# Mutating a helical minibinder against a glucose-family PTS IIA component

The target was the IIA component of a glucose-subfamily phosphotransferase system (PTS) from Halobacteroidaceae, possibly a single domain of the full protein.

Target sequence: MFNLFGNSTKEITLKAPLTGEVVDLSEVPDDVFANKVVGDGLAIKPAKGKLVAPVAGTVKQVFPTKHAVGIETPEGVELLMHIGINTVELNGEGFERLIDEGAKVKPGDELIKFDIDYISENATAVVTPILITNMDDIEDIELANVTDITAGQDEILTVTI

The starting design was a 64-residue minibinder: EKWLSKEEIEEVLEGLTEDSYEAFVMFFNRVIKKAFKTKNKKERRRLARRLLRRIRKLFEVKQQ

The target's site had a hydrophobic center formed by Val32, Phe33, Val37, Val38, Phe63, Leu80 and Val88, with His82 alongside. Acidic residues, including Asp30, Asp31, Glu78, Asp136 and Asp137, lay around it. The binder met this surface mainly through its second and third helices.

All structures and binding effects described here were computed, and none was measured. Each trial mutated the current lead, initially the starting design, and was compared with it.

## Trial 1: K34E+R53M

Binder Lys34, on helix 2, formed a salt bridge with target Glu78, and binder Arg53, on helix 3, formed one with Asp136. The double mutant was predicted to bind far worse and was dropped. It could not be placed reliably on the target. Reversing one charge and removing another probably spoiled the match to the acidic rim, though the two effects were not separated.

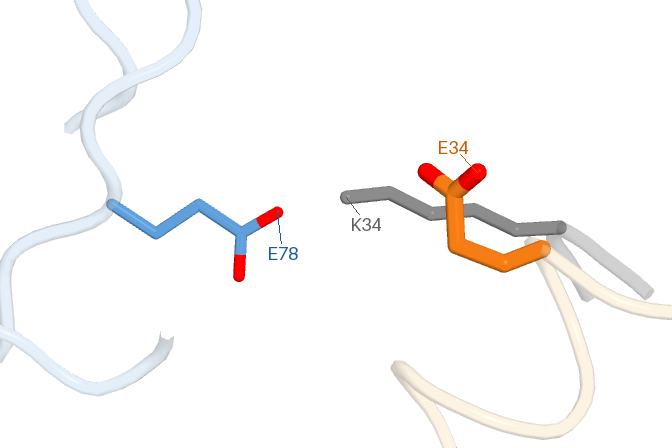
K34E near target Glu78, with the old side chain in gray, the new one in orange and target residues in blue. The close-ups each come from a single predicted structure, whose polar contacts are dashed; the text counts only contacts that most of the models share.

## Trial 2: D19Y+R46K

Asp19, early in binder helix 2, lay against target Phe33, His82, Asn86 and Val88, and hydrogen-bonded to His82 and the backbone of Asn86 and Thr87. Arg46, on helix 3, paired with target Asp137. These mutations were expected to hurt and were not kept. The binding geometry became uncertain. Tyrosine may have been too bulky for the aspartate's niche, but the shorter lysine could also have contributed.

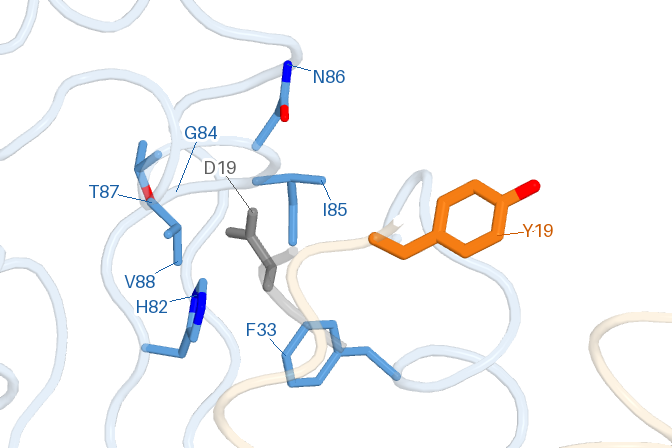
D19Y, with the variant overlaid on the earlier design's pose, near target Phe33, His82, Asn86, Thr87 and Val88.

## Trial 3: R50L+V61R

On binder helix 3, Arg50 formed salt bridges with target Asp136 and Asp137, while Val61 rested on Asp31, Asn35 and Val37. The pair was computed to be unfavorable, so the starting design remained the current lead.

Leu50 kept only packing against Asp136. Arg61 gained a salt bridge to Asp31 but left Asn35 and Val37. Despite some new contacts from helix 2, binder Arg53 lost its salt bridge and Arg54 lost backbone hydrogen bonds, suggesting a less well seated helix 3.

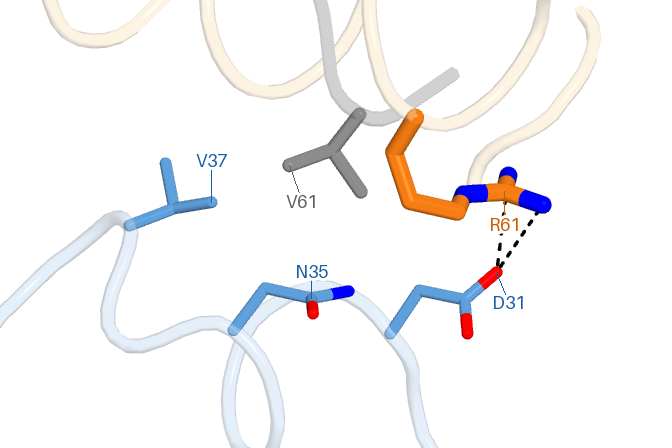
V61R beside target Asp31, Asn35 and Val37.

## Trial 4: M26F

Met26, in the middle of binder helix 2, touched target Phe63 and Leu80. With phenylalanine there, the design was predicted to bind far better, and it became the current lead.

Phe26 kept both partners and also reached target Gln61, Gly70 and Thr133. A broad, rigid ring probably filled this largely nonpolar patch more completely than flexible methionine. Nearby, binder Lys34 gained a salt bridge to Asp137, and Arg30 came close to the target's like-charged Lys60.

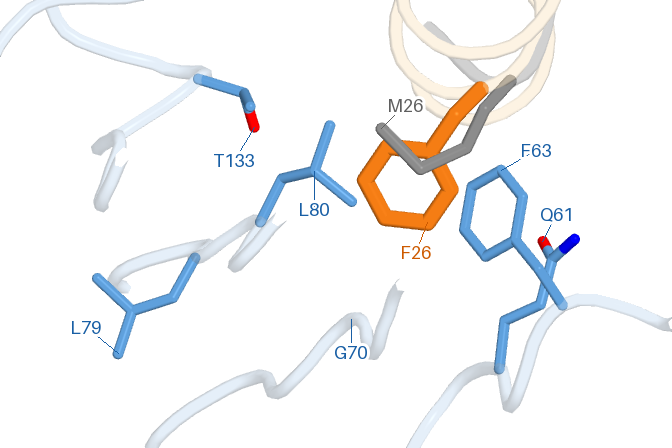
M26F among target Gln61, Phe63, Gly70, Leu80 and Thr133.

## Trial 5: E18D+F26R

Binder Glu18, at the start of helix 2, lay on target Val88 and Glu89, and Phe26 covered the patch around Phe63 and Leu80. The combination was expected to hurt badly and was discarded. No dependable model of the complex emerged. Burying arginine's charge on a nonpolar patch seemed the likeliest cause, although E18D was not tested alone.

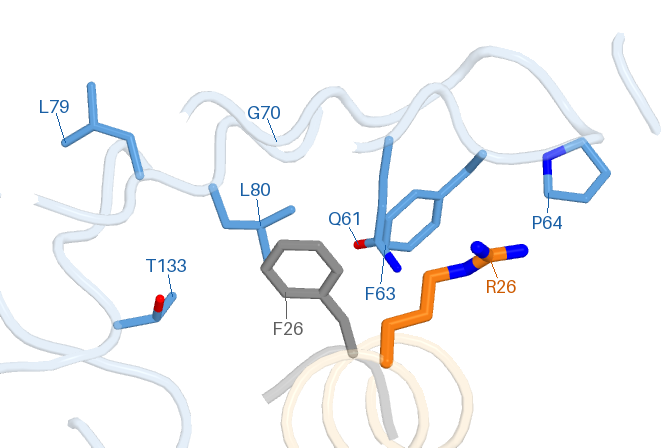
F26R near target Gln61, Phe63, Gly70, Leu80 and Thr133.

## Trial 6: F27K

Phe27, on binder helix 2, only grazed target Thr133. Lysine in its place was computed to be strongly unfavorable, and the current lead stood. The variant had no well-defined binding mode. Losing so light a contact hardly explained this; more plausibly, the position was too enclosed to accommodate a charge.

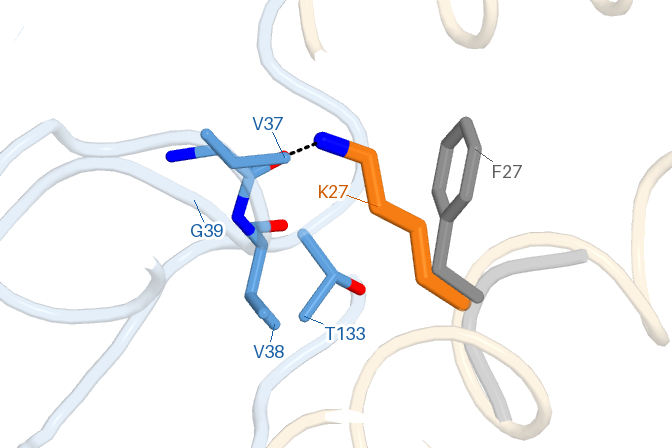
F27K near target Val37, Val38, Gly39 and Thr133.

## Trial 7: R50K+K57W

Binder Arg50 paired with target Asp136 and Asp137. Lys57, further along helix 3, lay on Val37 and hydrogen-bonded to the backbone of Asn35. This variant was predicted to bind much worse and was set aside.

Lys50 still touched Asp136 but formed a salt bridge only with Asp137. Trp57 stayed on Val37 without the hydrogen bond. That lost bond or the indole's bulk may have been costly, but neither mutation was isolated.

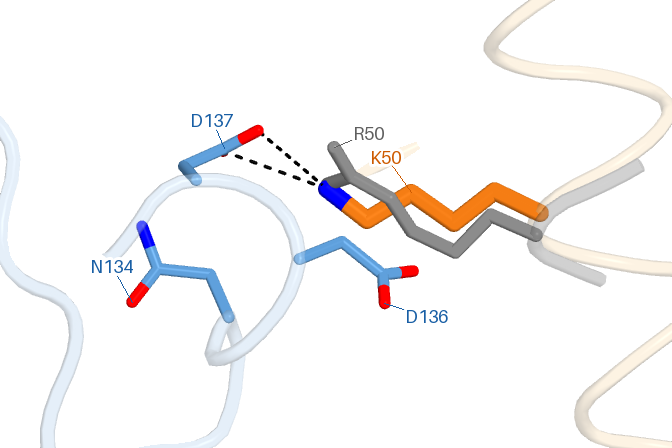
R50K beside target Asn134, Asp136 and Asp137.

## Trial 8: F24Y+R53H

Phe24, on binder helix 2, sat against target Val37, and Arg53 formed a salt bridge with Asp136. A large unfavorable effect was computed, and neither mutation was carried forward. The binder's position on the target was unresolved. Tyrosine may have pushed a hydroxyl into nonpolar surroundings, while histidine, shorter and mostly neutral, would be a poor partner for aspartate.

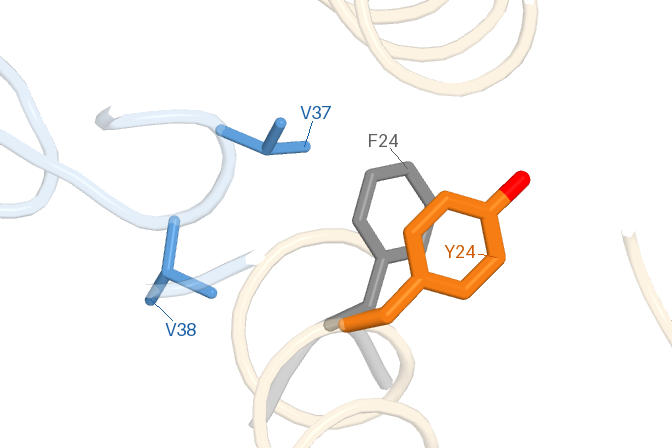
F24Y next to target Val37 and Val38.

## Trial 9: S20Q+E22Q

On binder helix 2, Ser20 hydrogen-bonded to target Asp30 and touched Val32, while Glu22 rested on Val88. The two glutamines were expected to help, and this design became the current lead.

Gln20 kept the serine's contacts, packed against Asp30 and added a hydrogen bond to Asp31. Gln22 touched Phe63 as well as Val88. Binder Thr17 and Asp19 lost their hydrogen bonds to Asp30 and His82, respectively. Longer reach at position 20 and removal of a negative charge at 22 could each have contributed.

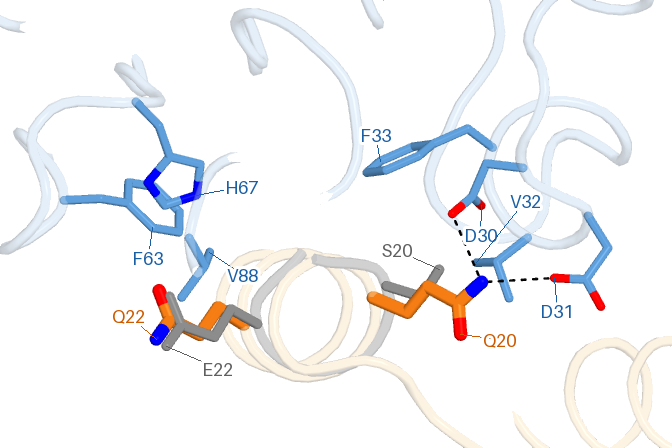
S20Q and E22Q with target Asp30, Asp31, Val32, Phe63 and Val88.

## Trial 10: R54A

Arg54, on binder helix 3, hydrogen-bonded to the target backbone at Val37, Val38 and Thr133 and formed a salt bridge with Asp136. The alanine variant was predicted to bind worse and was not retained.

Ala54 merely brushed Val37. Binder Ala23 also lost contact with Val38, and Phe26 with Thr133. The arginine apparently tied the target's loops to the binder and supported neighboring packing.

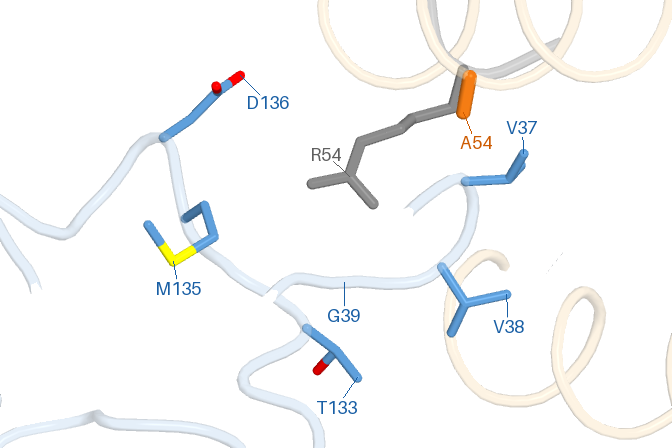
R54A near target Val37, Val38, Thr133 and Asp136.

## Trial 11: E18P+F27V

Binder Glu18 touched target Val88, and Phe27 made marginal contact with Thr133. Together the mutations were computed to be favorable, and both passed into the current lead.

Pro18 lay on Val88 and Glu89, Val27 settled against Thr133, and binder Asp19 regained its hydrogen bond to His82. Binder Phe26 lost Thr133, and Arg54 lost its salt bridge to Asp136. Proline suits a helix's first turn and removed a negative charge near Glu89, while compact valine may have fitted better than phenylalanine. Either could explain the gain.

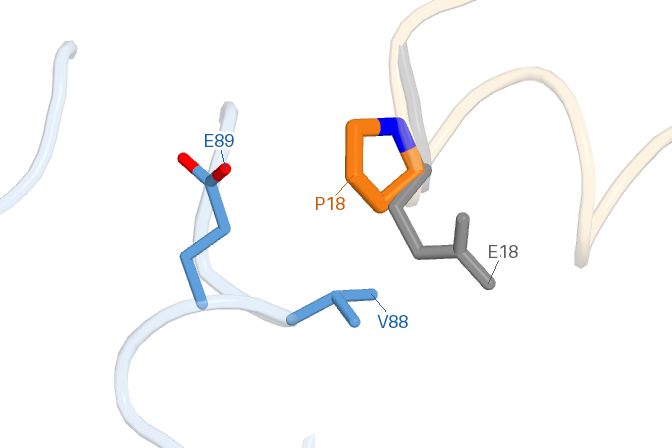
E18P beside target Val88 and Glu89.

## Trial 12: E10Q+V27K

Glu10, on binder helix 1, had no persistent contact with the target, whereas Val27 packed against Thr133. The mutations were expected to hurt severely, leaving the current lead in place.

Gln10 also made no lasting contact. Lys27 touched target Val38 and hydrogen-bonded to the backbone of Val37 and Val38, while binder Arg54 lost its bond to Val37 but regained Asp136. Together with trial 6, this suggested that such bonds could not repay the cost of enclosing a charge at position 27.

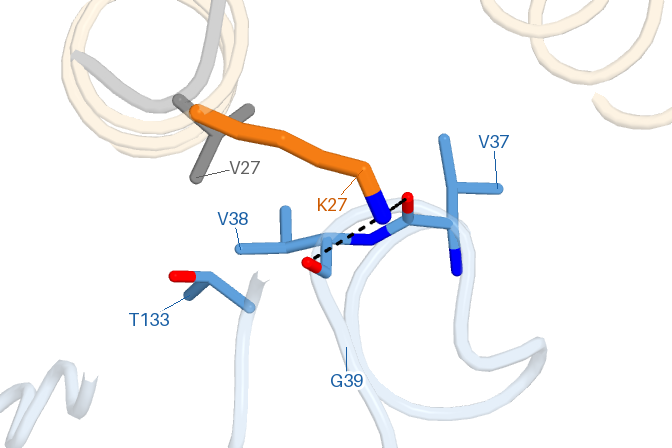
V27K near target Val37, Val38, Gly39 and Thr133.

## Trial 13: D19G+F36E

Binder Asp19 hydrogen-bonded to target His82, Thr87 and the backbone from Asn86 to Val88. Phe36, on helix 2, made no steady target contact. Predicted binding was about the same, and the mutations were not adopted.

Gly19 only skimmed His82 and Val88, and Glu36 stayed off the interface. Binder Gln22 gained a hydrogen bond to His67, but it and Pro18 lost packing. The contacts did not readily explain this tolerance, although aspartate's bonds may only just offset the cost of shedding its water.

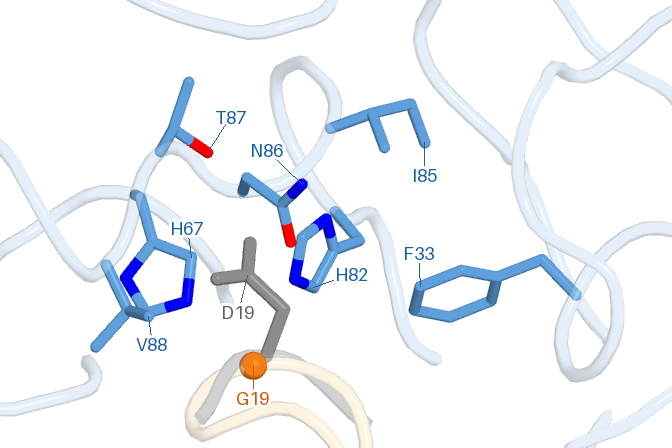
D19G near target Phe33, His67, His82, Asn86, Thr87 and Val88.

## Trial 14: T17N+R50V

Thr17, in the binder loop before helix 2, lightly touched target Asp30 and Asn86. Arg50 paired with Asp136 and Asp137. The computed effect was roughly neutral, so the current lead was kept.

Asn17 hydrogen-bonded to Asp30 and Asn86, and Val50 retained only packing on Asp136. Binder Arg54 traded its bonds to Val37 and Val38 for a salt bridge to Asp136. Gains may have balanced losses, or Arg50 may have been dispensable, which would point to the partner mutations in trials 3 and 7.

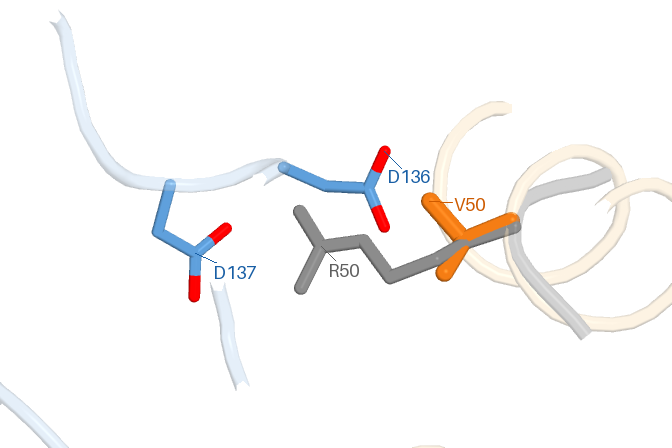
R50V beside target Asp136 and Asp137.

## Trial 15: V61Y

Val61, near the end of binder helix 3, sat against target Asp31, Asn35 and Val37. Tyrosine there was predicted to bind far worse and was rejected.

Tyr61 added a hydrogen bond to Asn35 but no longer touched Val37. Binder Phe24 and Arg54 also lost their contacts with Val37, and Lys57 lost its bond to Asn35. Like arginine in trial 3, a large side chain here seemed to disturb the fit against this part of the target.

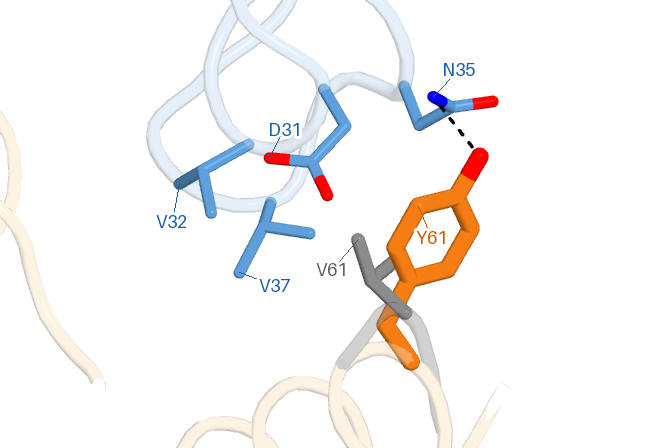
V61Y with target Asp31, Val32, Asn35 and Val37.

## Trial 16: Q22L

Gln22, on binder helix 2, rested on target Phe63 and Val88. Leucine was expected to make little difference and was not carried forward. It touched the same residues, suggesting that either uncharged side chain could cover this spot.

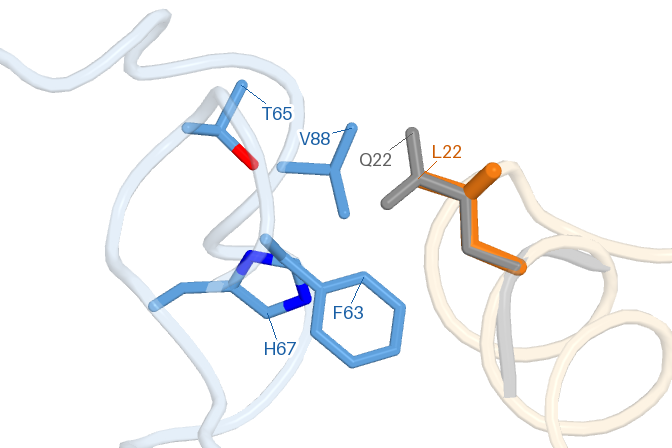
Q22L near target Phe63, Thr65, His67 and Val88.

## The final design

The best design came from trial 11 and carried E18P+S20Q+E22Q+M26F+F27V. It was predicted to bind far better than the starting design, with a confidently modelled interface.

Final sequence: EKWLSKEEIEEVLEGLTPDQYQAFVFVFNRVIKKAFKTKNKKERRRLARRLLRRIRKLFEVKQQ

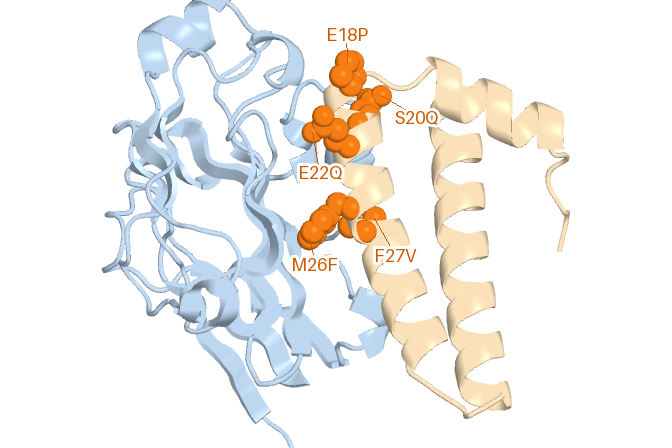
The final complex, with the target in pale blue, the binder in pale orange and side chains that differ from the start as orange spheres.

## What the predictions favor against this target

The predictions favored a nonpolar face on binder helix 2. Phenylalanine at position 26, against target Gln61, Phe63 and Leu80, gave the clearest gain, flanked by Ala23 on Phe33 and Val38, Phe24 on Val37, and Val27 on Thr133. Pro18, Gln20 and Gln22 were favored as parts of paired mutations, and leucine served about equally at 22.

On helix 3, they favored Arg54 for its hydrogen bonds to the target backbone and compact Val61 against Val37. Binder Lys34 and Arg53 matched the acidic rim, and Lys57 bonded to Asn35, though their individual worth was untested. Asp19 and Arg50 could each be replaced at little predicted cost alongside another mutation, despite their extensive contacts.

The clearest things to avoid were lysine at 27, tyrosine at 61 and truncation of Arg54. Paired mutations also cautioned against charge at 26 and bulk at 19 or 57. A new hydrogen bond or salt bridge was no guarantee of better predicted binding, especially when it disturbed contacts around target Val37.